Researcher: The target is a PpiC domain-containing protein from Halobacteriovoraceae: MHKSLTLYRVRHILLEDIEDAEYVLEELAKGVKFEELAKELSECESAAKGGNLGQISSGQMAPEFERGLYKLEIDEISGPVKTEFGYHIIHRLPL

The starting nanobody, numbered sequentially along its chain, is: EVQLLESGGGEVQPGGSLRLSCAASGFTISDYYTSWYRQAPGKQREWVSTITPSGSLLYAESVKGRFTISRDNAKNTLYLQMSSLRAEDTAVYYCAKADYYDDDDGDLILRTYWGQGTLVTVKP

The two are predicted to dock like this:
């Protein structure tokens, strides 16, 4: 049996409520840098790295986050993804 | 099919001016956030300017007062008028469209469409 490891590069912004997530999406559409919004607003430790979570494989994140990530093509950004930690804006990066 | 086609790049002396154009097809430019970005050699792509559907104009701090974004809705074309050009403005300039769409499950996704770029070289 051949096994393959699915690898992703991902960054995210974690926000407390839906209104903050909607604000971030509007700012992204205007062209504000994802990494600057993450540094300014994200409640995750990755904020200091512009939201960068690096390379991850399937099974390493909360199920809701993974479902949101799997829907994205390269360079797409999710709408708000709810987990027990809050609302995530997920950006799938090229490897 | 969304297409964005930049033109108007070239070589220019410091202090000079250029006007970039981006012919859009497959969508109406006034319905979307449309932007200019640039990428200098060895650097990440950086945002330059955006015009919103309502017509609001937004600029990166490094280009305020020197660059003007505009559009011609009849020609479905986005423009960037660049003046007082400096060596640090040398880059490939890209036109971009920000698009929110709903996937098969109704979840919102942001996708950005990019043109192929047009090179602007400001001579030393």
């Amino acid at each position: 049996m051949h096994k393959s490891l699915t690898l992703y590069r991902v960054r995210h912004i974690l926000l407390e409520d839906i209104e903050d997530a909607e604000y971030v999406l509007e700012e992204l559409a205007k062209g504000v840098k994802f990494e600057e919004l993450a540094k300014e607003l994200s409640e995750c430790e990755s904020a200091a790295k512009g939201g960068n979570l690096g390379q991850i494989s399937s099974g390493q994140m909360a199920p809701e986050f993974e479902r949101g990530l799997y829907k994205l093509e390269i360079d797409e950004i999710s709408g708000p993804v709810k987990t027990e930690f809050g609302y995530h804006i997920i950006h799938r990066l090229p490897l | 099919e969304v297409q964005l086609l930049e033109s108007g790049g070239g070589e220019v002396q410091p202090g000079g001016s250029l006007r970039l154009s981006c012919a859009a097809s497959g969508f109406t430019i006034s319905d979307y956030y449309t932007s200019w970005y640039r990428q200098a050699p060895g650097k990440q792509r950086e945002w330059v300017s955006t015009i919103t559907p309502s017509g609001s104009l937004l600029y990166a701090e490094s280009v305020k007062g020197r660059f003007t974004i505009s559009r011609d809705n009849a020609k479905n074309t986005l423009y960037l008028q660049m003046s007082s050009l400096r060596a640090e403005d040398t880059a490939v300039y890209y036109c971009a469209k920000a698009d929110y769409y709903d996937d098969d499950d109704g979840d919102l996704i942001l996708r950005t469409y990019w043109g192929q770029g047009t090179l602007v070289t400001v001579k030393p």

Modeller: All structures and outcomes here come from computed predictions rather than measurements.

Researcher: Binder T50 lies against target K30 and hydrogen-bonds to its backbone, while Y101 touches and hydrogen-bonds to target E76. Would T50D with Y101V tighten or loosen the grip?

Modeller: Loosen it greatly, by prediction. No reliable bound arrangement emerges. Either mutation could remove a hydrogen bond, so neither can be singled out.

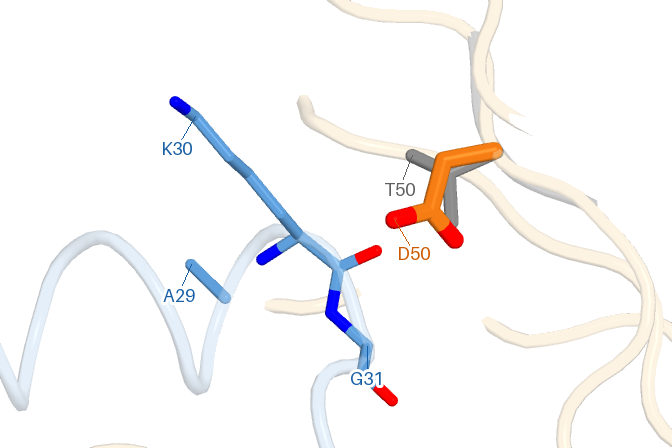
T50D laid onto the earlier pose near target A29, K30 and G31, with the old side chain gray, the new orange and the target blue. The close-ups each come from a single predicted structure, whose polar contacts are dashed; the description keeps to bonds found in a majority of the models.

Researcher: Binder D99, in CDR3, has no steady target contact. Summarise the binding consequence of D99E.

Modeller: Essentially unaltered predicted binding. Glutamate finds no partner either, and the starting design remains the incumbent.

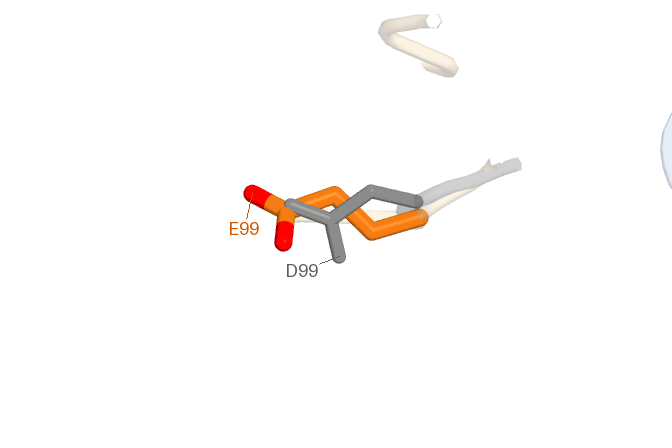
D99E, with no target residue close enough to draw.

Researcher: Binder Y100 rests on target helix residues L25 and A29, hydrogen-bonding to the L25 backbone. Would you keep Y100F or drop it?

Modeller: Keep it; predicted binding improves greatly, making this the incumbent. Phenylalanine loses the hydrogen bond but still covers both residues. This nonpolar patch probably suits a plain ring, since a hydroxyl can cost more to strip of water than its bond repays.

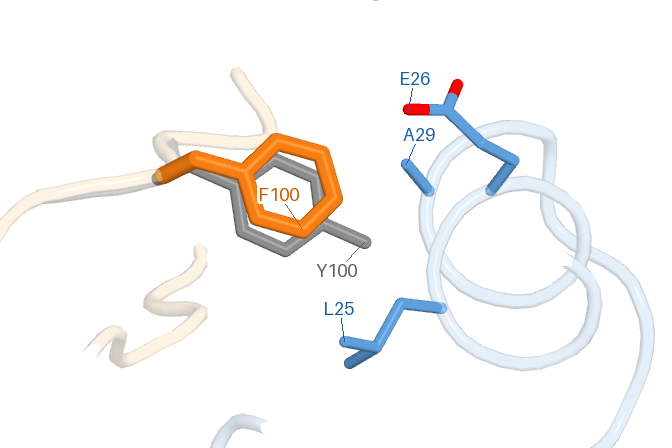
Y100F beside target L25, E26 and A29.

Researcher: Binder D102 makes no lasting target contact. Judge D102Y: does binding drop?

Modeller: No, it holds about steady in the model. Tyrosine doesn't engage the target either, and D102 stays.

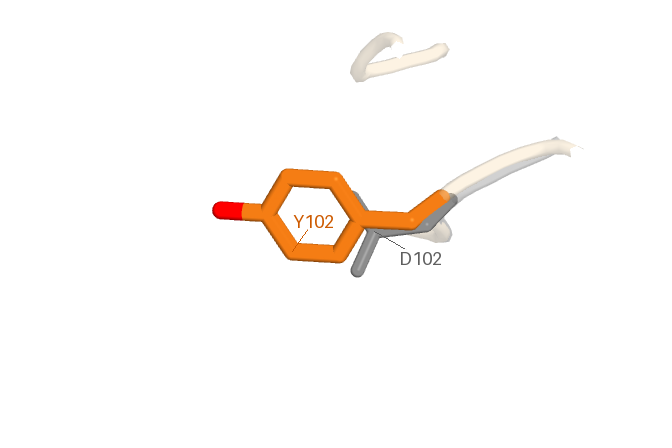
D102Y, with no target residue near enough to show.

Researcher: Binder R111 lies against target E76 and forms a salt bridge with it. Comment on whether R111Q favours or disfavours binding.

Modeller: It strongly disfavours predicted binding. Glutamine still touches E76, but the bridge disappears and the binder shifts. Losing the positive charge is the likely cause.

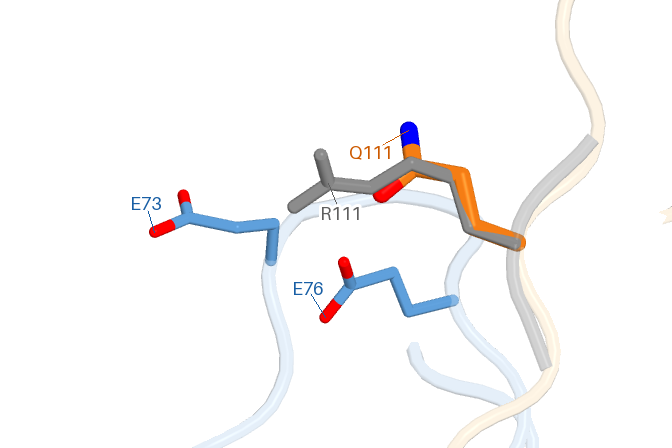
R111Q beside target E73 and E76.

Researcher: Binder L110 contacts target L28 and I77, with a backbone-to-backbone hydrogen bond to I77. Is binding better after L110F, or not?

Modeller: Not better; predicted to be about unchanged. Phenylalanine keeps those contacts and adds target A29, suggesting room for a larger hydrophobic group. The incumbent retains leucine.

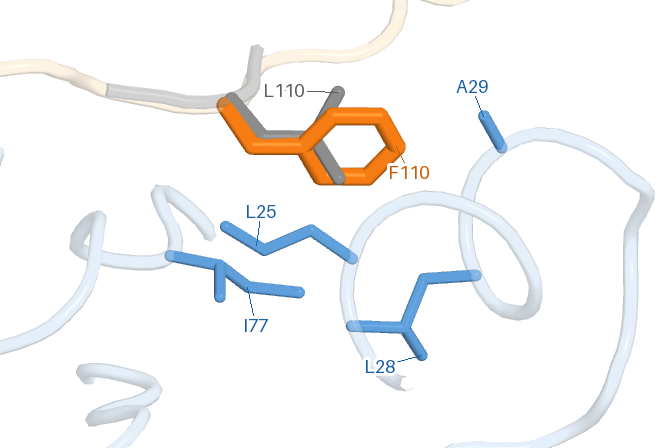
L110F among target L25, L28, A29 and I77.

Researcher: Binder F100 covers target L25 and A29. Would F100H tighten or loosen the grip?

Modeller: Loosen it sharply, the model predicts. Histidine holds no steady contact, probably because its smaller, more polar ring matches this patch poorly.

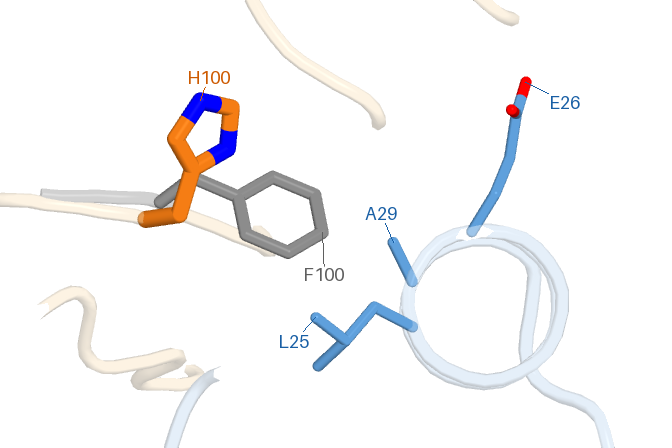
F100H beside target L25, E26 and A29.

Researcher: Binder T50 hydrogen-bonds to target K30's backbone, and D105 forms a salt bridge with target K71. Summarise the consequence of T50R with D105Q.

Modeller: Much reduced predicted binding, with no dependable pose. Arginine may crowd or repel K30, while glutamine gives up a charge facing K71; either could be responsible.

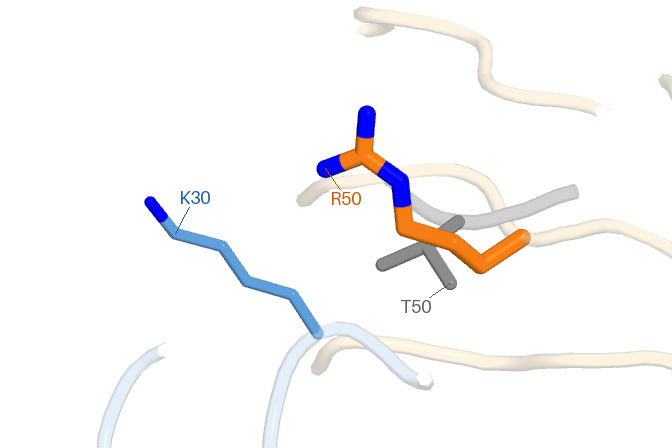
T50R beside target K30.

Researcher: Binder I29, in CDR1, has no steady target contact, while Y101 hydrogen-bonds to target E76. Would you keep I29V with Y101F or drop it?

Modeller: Either way; predicted binding hardly shifts, so the incumbent stands. Valine remains uninvolved and phenylalanine only grazes E76, suggesting that the hydrogen bond is dispensable.

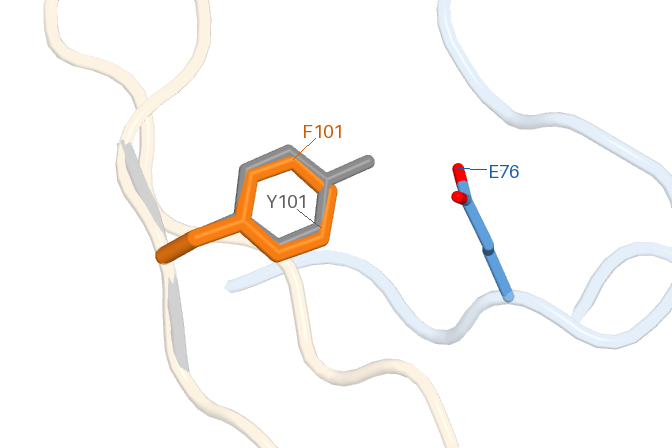
Y101F beside target E76.

Researcher: Binder R111 has its salt bridge to target E76. Judge R111K: does binding drop?

Modeller: No, it is predicted to hold roughly steady, and arginine stays. Lysine, like glutamine, touches E76 without a bridge, yet it is tolerated. Positive charge nearby may matter more than the exact pairing.

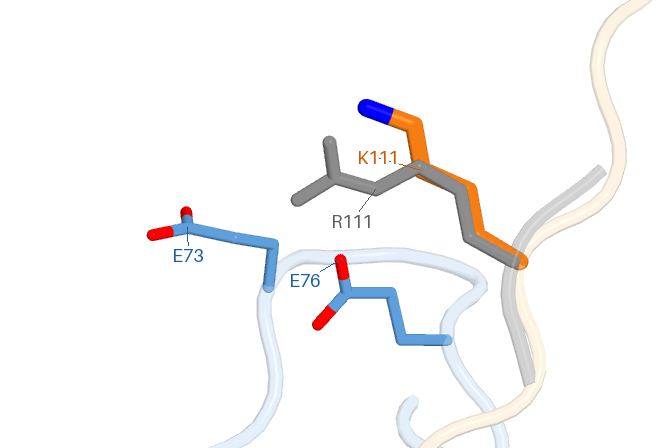
R111K beside target E73 and E76.

Researcher: Binder Y33, in CDR1, lies across target E26, A29 and K30 and hydrogen-bonds to E26. Does Y33E favour or disfavour binding?

Modeller: It heavily disfavours computed binding, leaving no credible pose. Glutamate removes the ring and probably brings repulsion from E26.

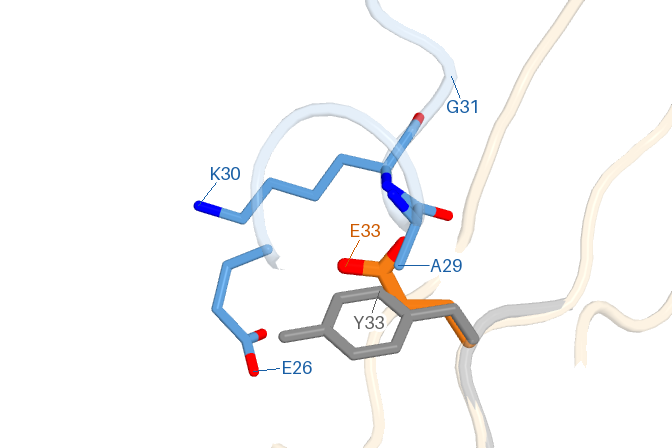
Y33E laid onto the earlier pose near target E26, A29, K30 and G31.

Researcher: Binder T50 sits against target K30, and I109 against target L72 and E76. Is binding better after T50W with I109H, or not?

Modeller: Not. It's predicted to be far worse, and the binder's placement is uncertain. Tryptophan may be too bulky, or histidine too polar for L72; this variant cannot separate them.

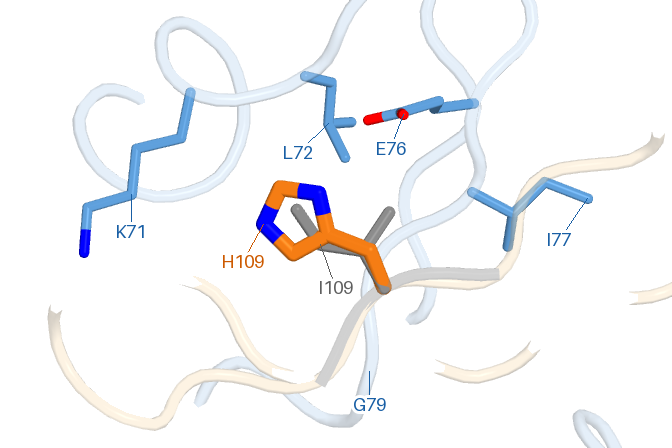
I109H among target K71, L72, E76, I77 and G79.

Researcher: Binder L58, in CDR2, leans on target K30, while D103 forms a salt bridge with target K71. Would L58A with D103L tighten or loosen the grip?

Modeller: Loosen it greatly, in the prediction. Alanine loses K30, and leucine touches K71 without pairing charges. Binder L110 gains target A29, while Y33 stops resting against target E26. Both mutations plausibly contribute.

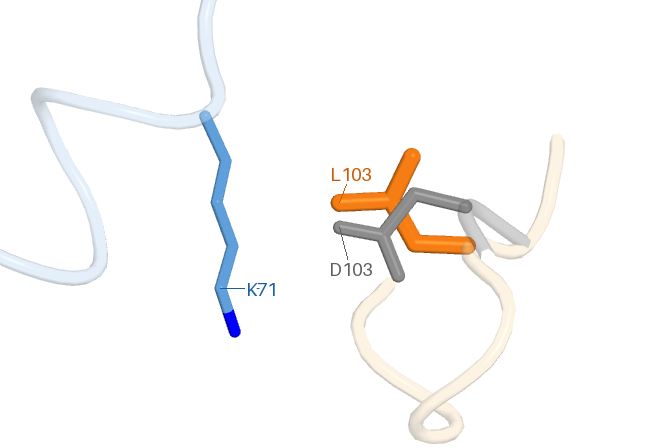
D103L beside target K71.

Researcher: Summarise the consequence of T50D alone, replacing the CDR2 threonine that touches target K30 and bonds to its backbone.

Modeller: Severely reduced predicted binding, without a trustworthy pose. This mutation is therefore damaging by itself. Every variant replacing T50 has fared badly, consistent with a snug site suited to a small, neutral hydrogen-bonding group, despite the neighbouring lysine.

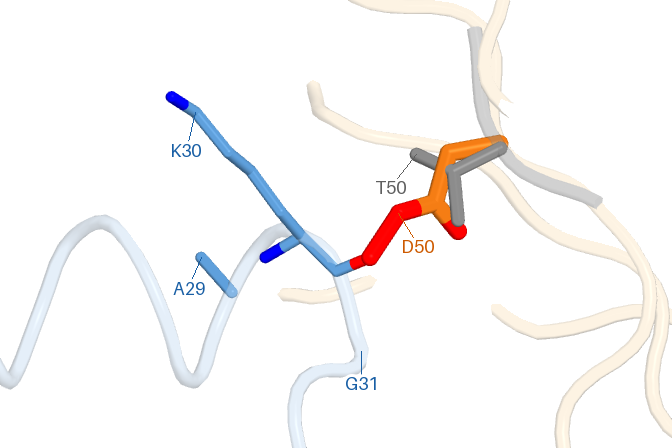
T50D beside target A29, K30 and G31.

Researcher: Binder L110 nestles against target L28 and I77. Would you keep L110T or drop it?

Modeller: Drop it; modelled binding suffers badly and no convincing complex forms. Threonine is probably too short and polar to cover this hydrophobic surface.

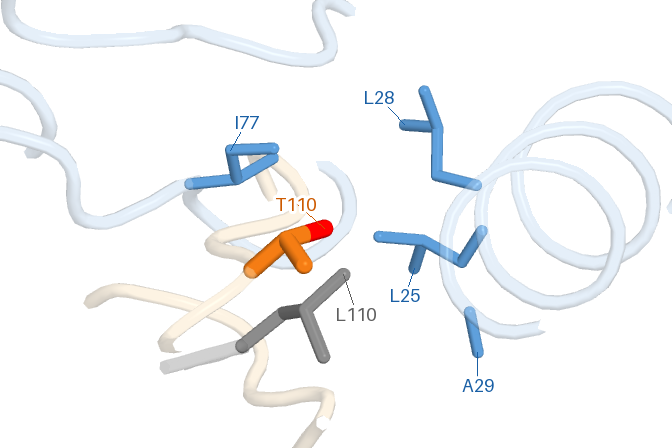
L110T laid onto the earlier pose among target L25, L28, A29 and I77.

Researcher: Judge L110H, at that same contact with target L28 and I77: does binding drop?

Modeller: Yes, predicted binding drops steeply, again with no reliable placement. Since phenylalanine is tolerated, polarity is a likelier problem than size.

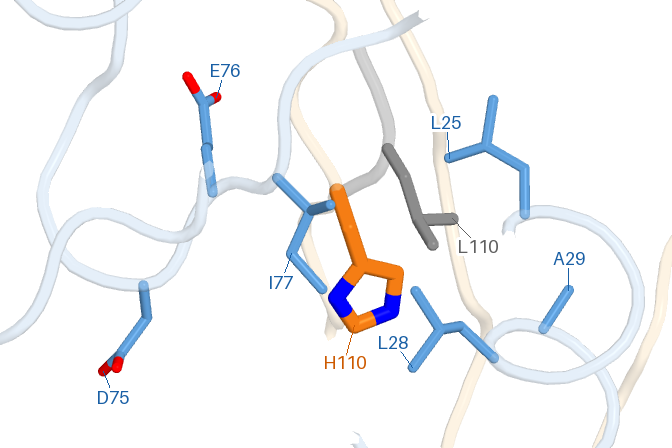
L110H among target L25, L28, A29, D75, E76 and I77.

Researcher: Binder Y33 spans target E26, A29 and K30, and F100 covers target L25 and A29. Comment on whether Y33H with F100H favours or disfavours binding.

Modeller: It strongly disfavours predicted binding. H33 keeps the E26 hydrogen bond but rests only on A29 and K30. H100 merely brushes target L25, E26 and A29, while binder L110 gains A29. F100H was damaging alone and could explain this, leaving the effect of Y33H unclear.

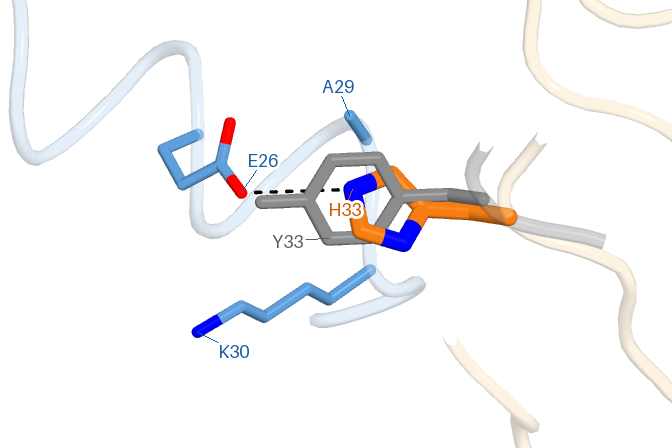
Y33H beside target E26, A29 and K30.

Researcher: Neither binder S56, in CDR2, nor D99 steadily contacts the target. Is binding better after S56E with D99E, or not?

Modeller: Better, yes, by prediction, and both mutations join the incumbent. E56 just grazes target K30, E99 has no steady partner, and binder L110 gains target A29. Attraction between E56 and K30 might help, but S56E is untested alone and these contacts don't clearly explain the gain.

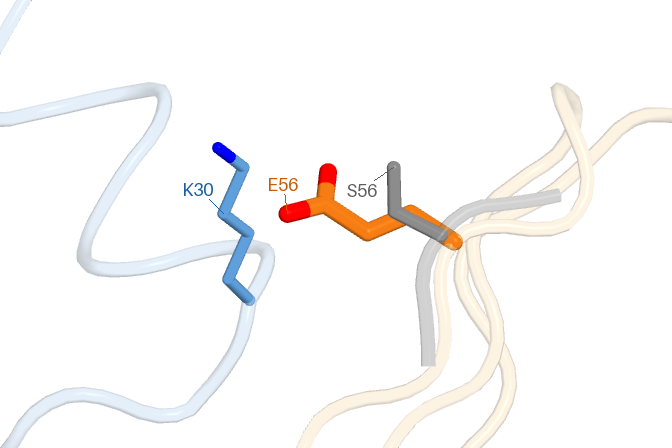
S56E beside target K30.

Researcher: Binder F100 covers target L25 and A29, and L110 now touches target L28, A29 and I77. Would F100Y with L110F tighten or loosen the grip?

Modeller: Loosen it greatly, as modelled. Y100 regains the L25 backbone hydrogen bond but loses A29, while F110 keeps A29 and I77 but loses L28. That fits the earlier preference for phenylalanine at 100, though the two enlarged side chains may also compete for space.

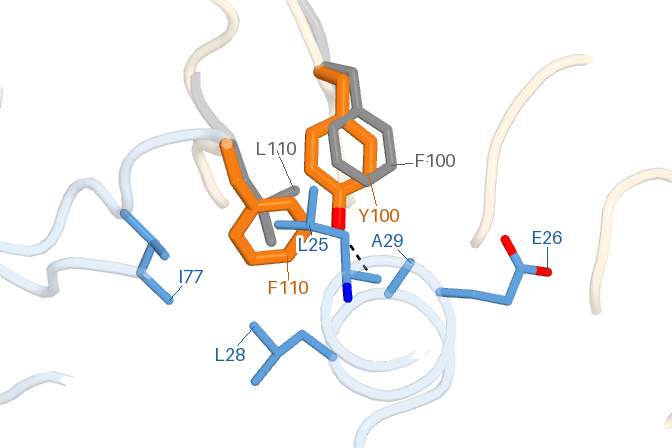
F100Y and L110F among target L25, E26, L28, A29 and I77.

Researcher: Which design comes out best overall?

Modeller: The one carrying S56E, D99E and Y100F, with a confidently modelled interface and far better predicted binding than the start: EVQLLESGGGEVQPGGSLRLSCAASGFTISDYYTSWYRQAPGKQREWVSTITPSGELLYAESVKGRFTISRDNAKNTLYLQMSSLRAEDTAVYYCAKAEFYDDDDGDLILRTYWGQGTLVTVKP

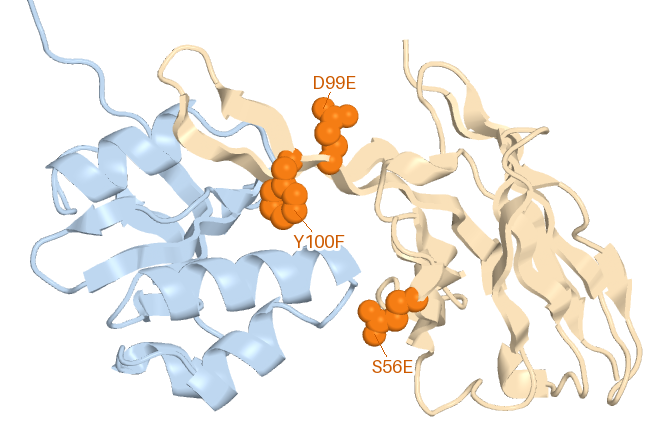
The final complex, with the target pale blue, the binder pale orange and the side chains changed from the start as orange spheres.

Researcher: What does this target want from a binder?

Modeller: The predictions favour hydrophobic cover for target L25, L28, A29 and I77: phenylalanine at binder position 100, and leucine at 110, where phenylalanine is tolerated alongside F100. Around target E26 to G31, they favour tyrosine at binder 33 and small, neutral threonine at 50, with W47, L58 and A98 adding contacts. Opposite target E76, they favour arginine or lysine at binder 111.

The best model also pairs the backbones of binder L108 and L110 with target G79 and I77, sets I109 against target L72 and Y101 against target E76, and surrounds target K71 with D103, D105 and D107, although no variant isolates those contributions. Glutamates at binder 56 and 99 are favoured as a pair.

The predictions argue against polar replacements at binder 100 or 110, acids at 33 or 50, losing the positive charge at 111 and, less certainly, bulk at 50.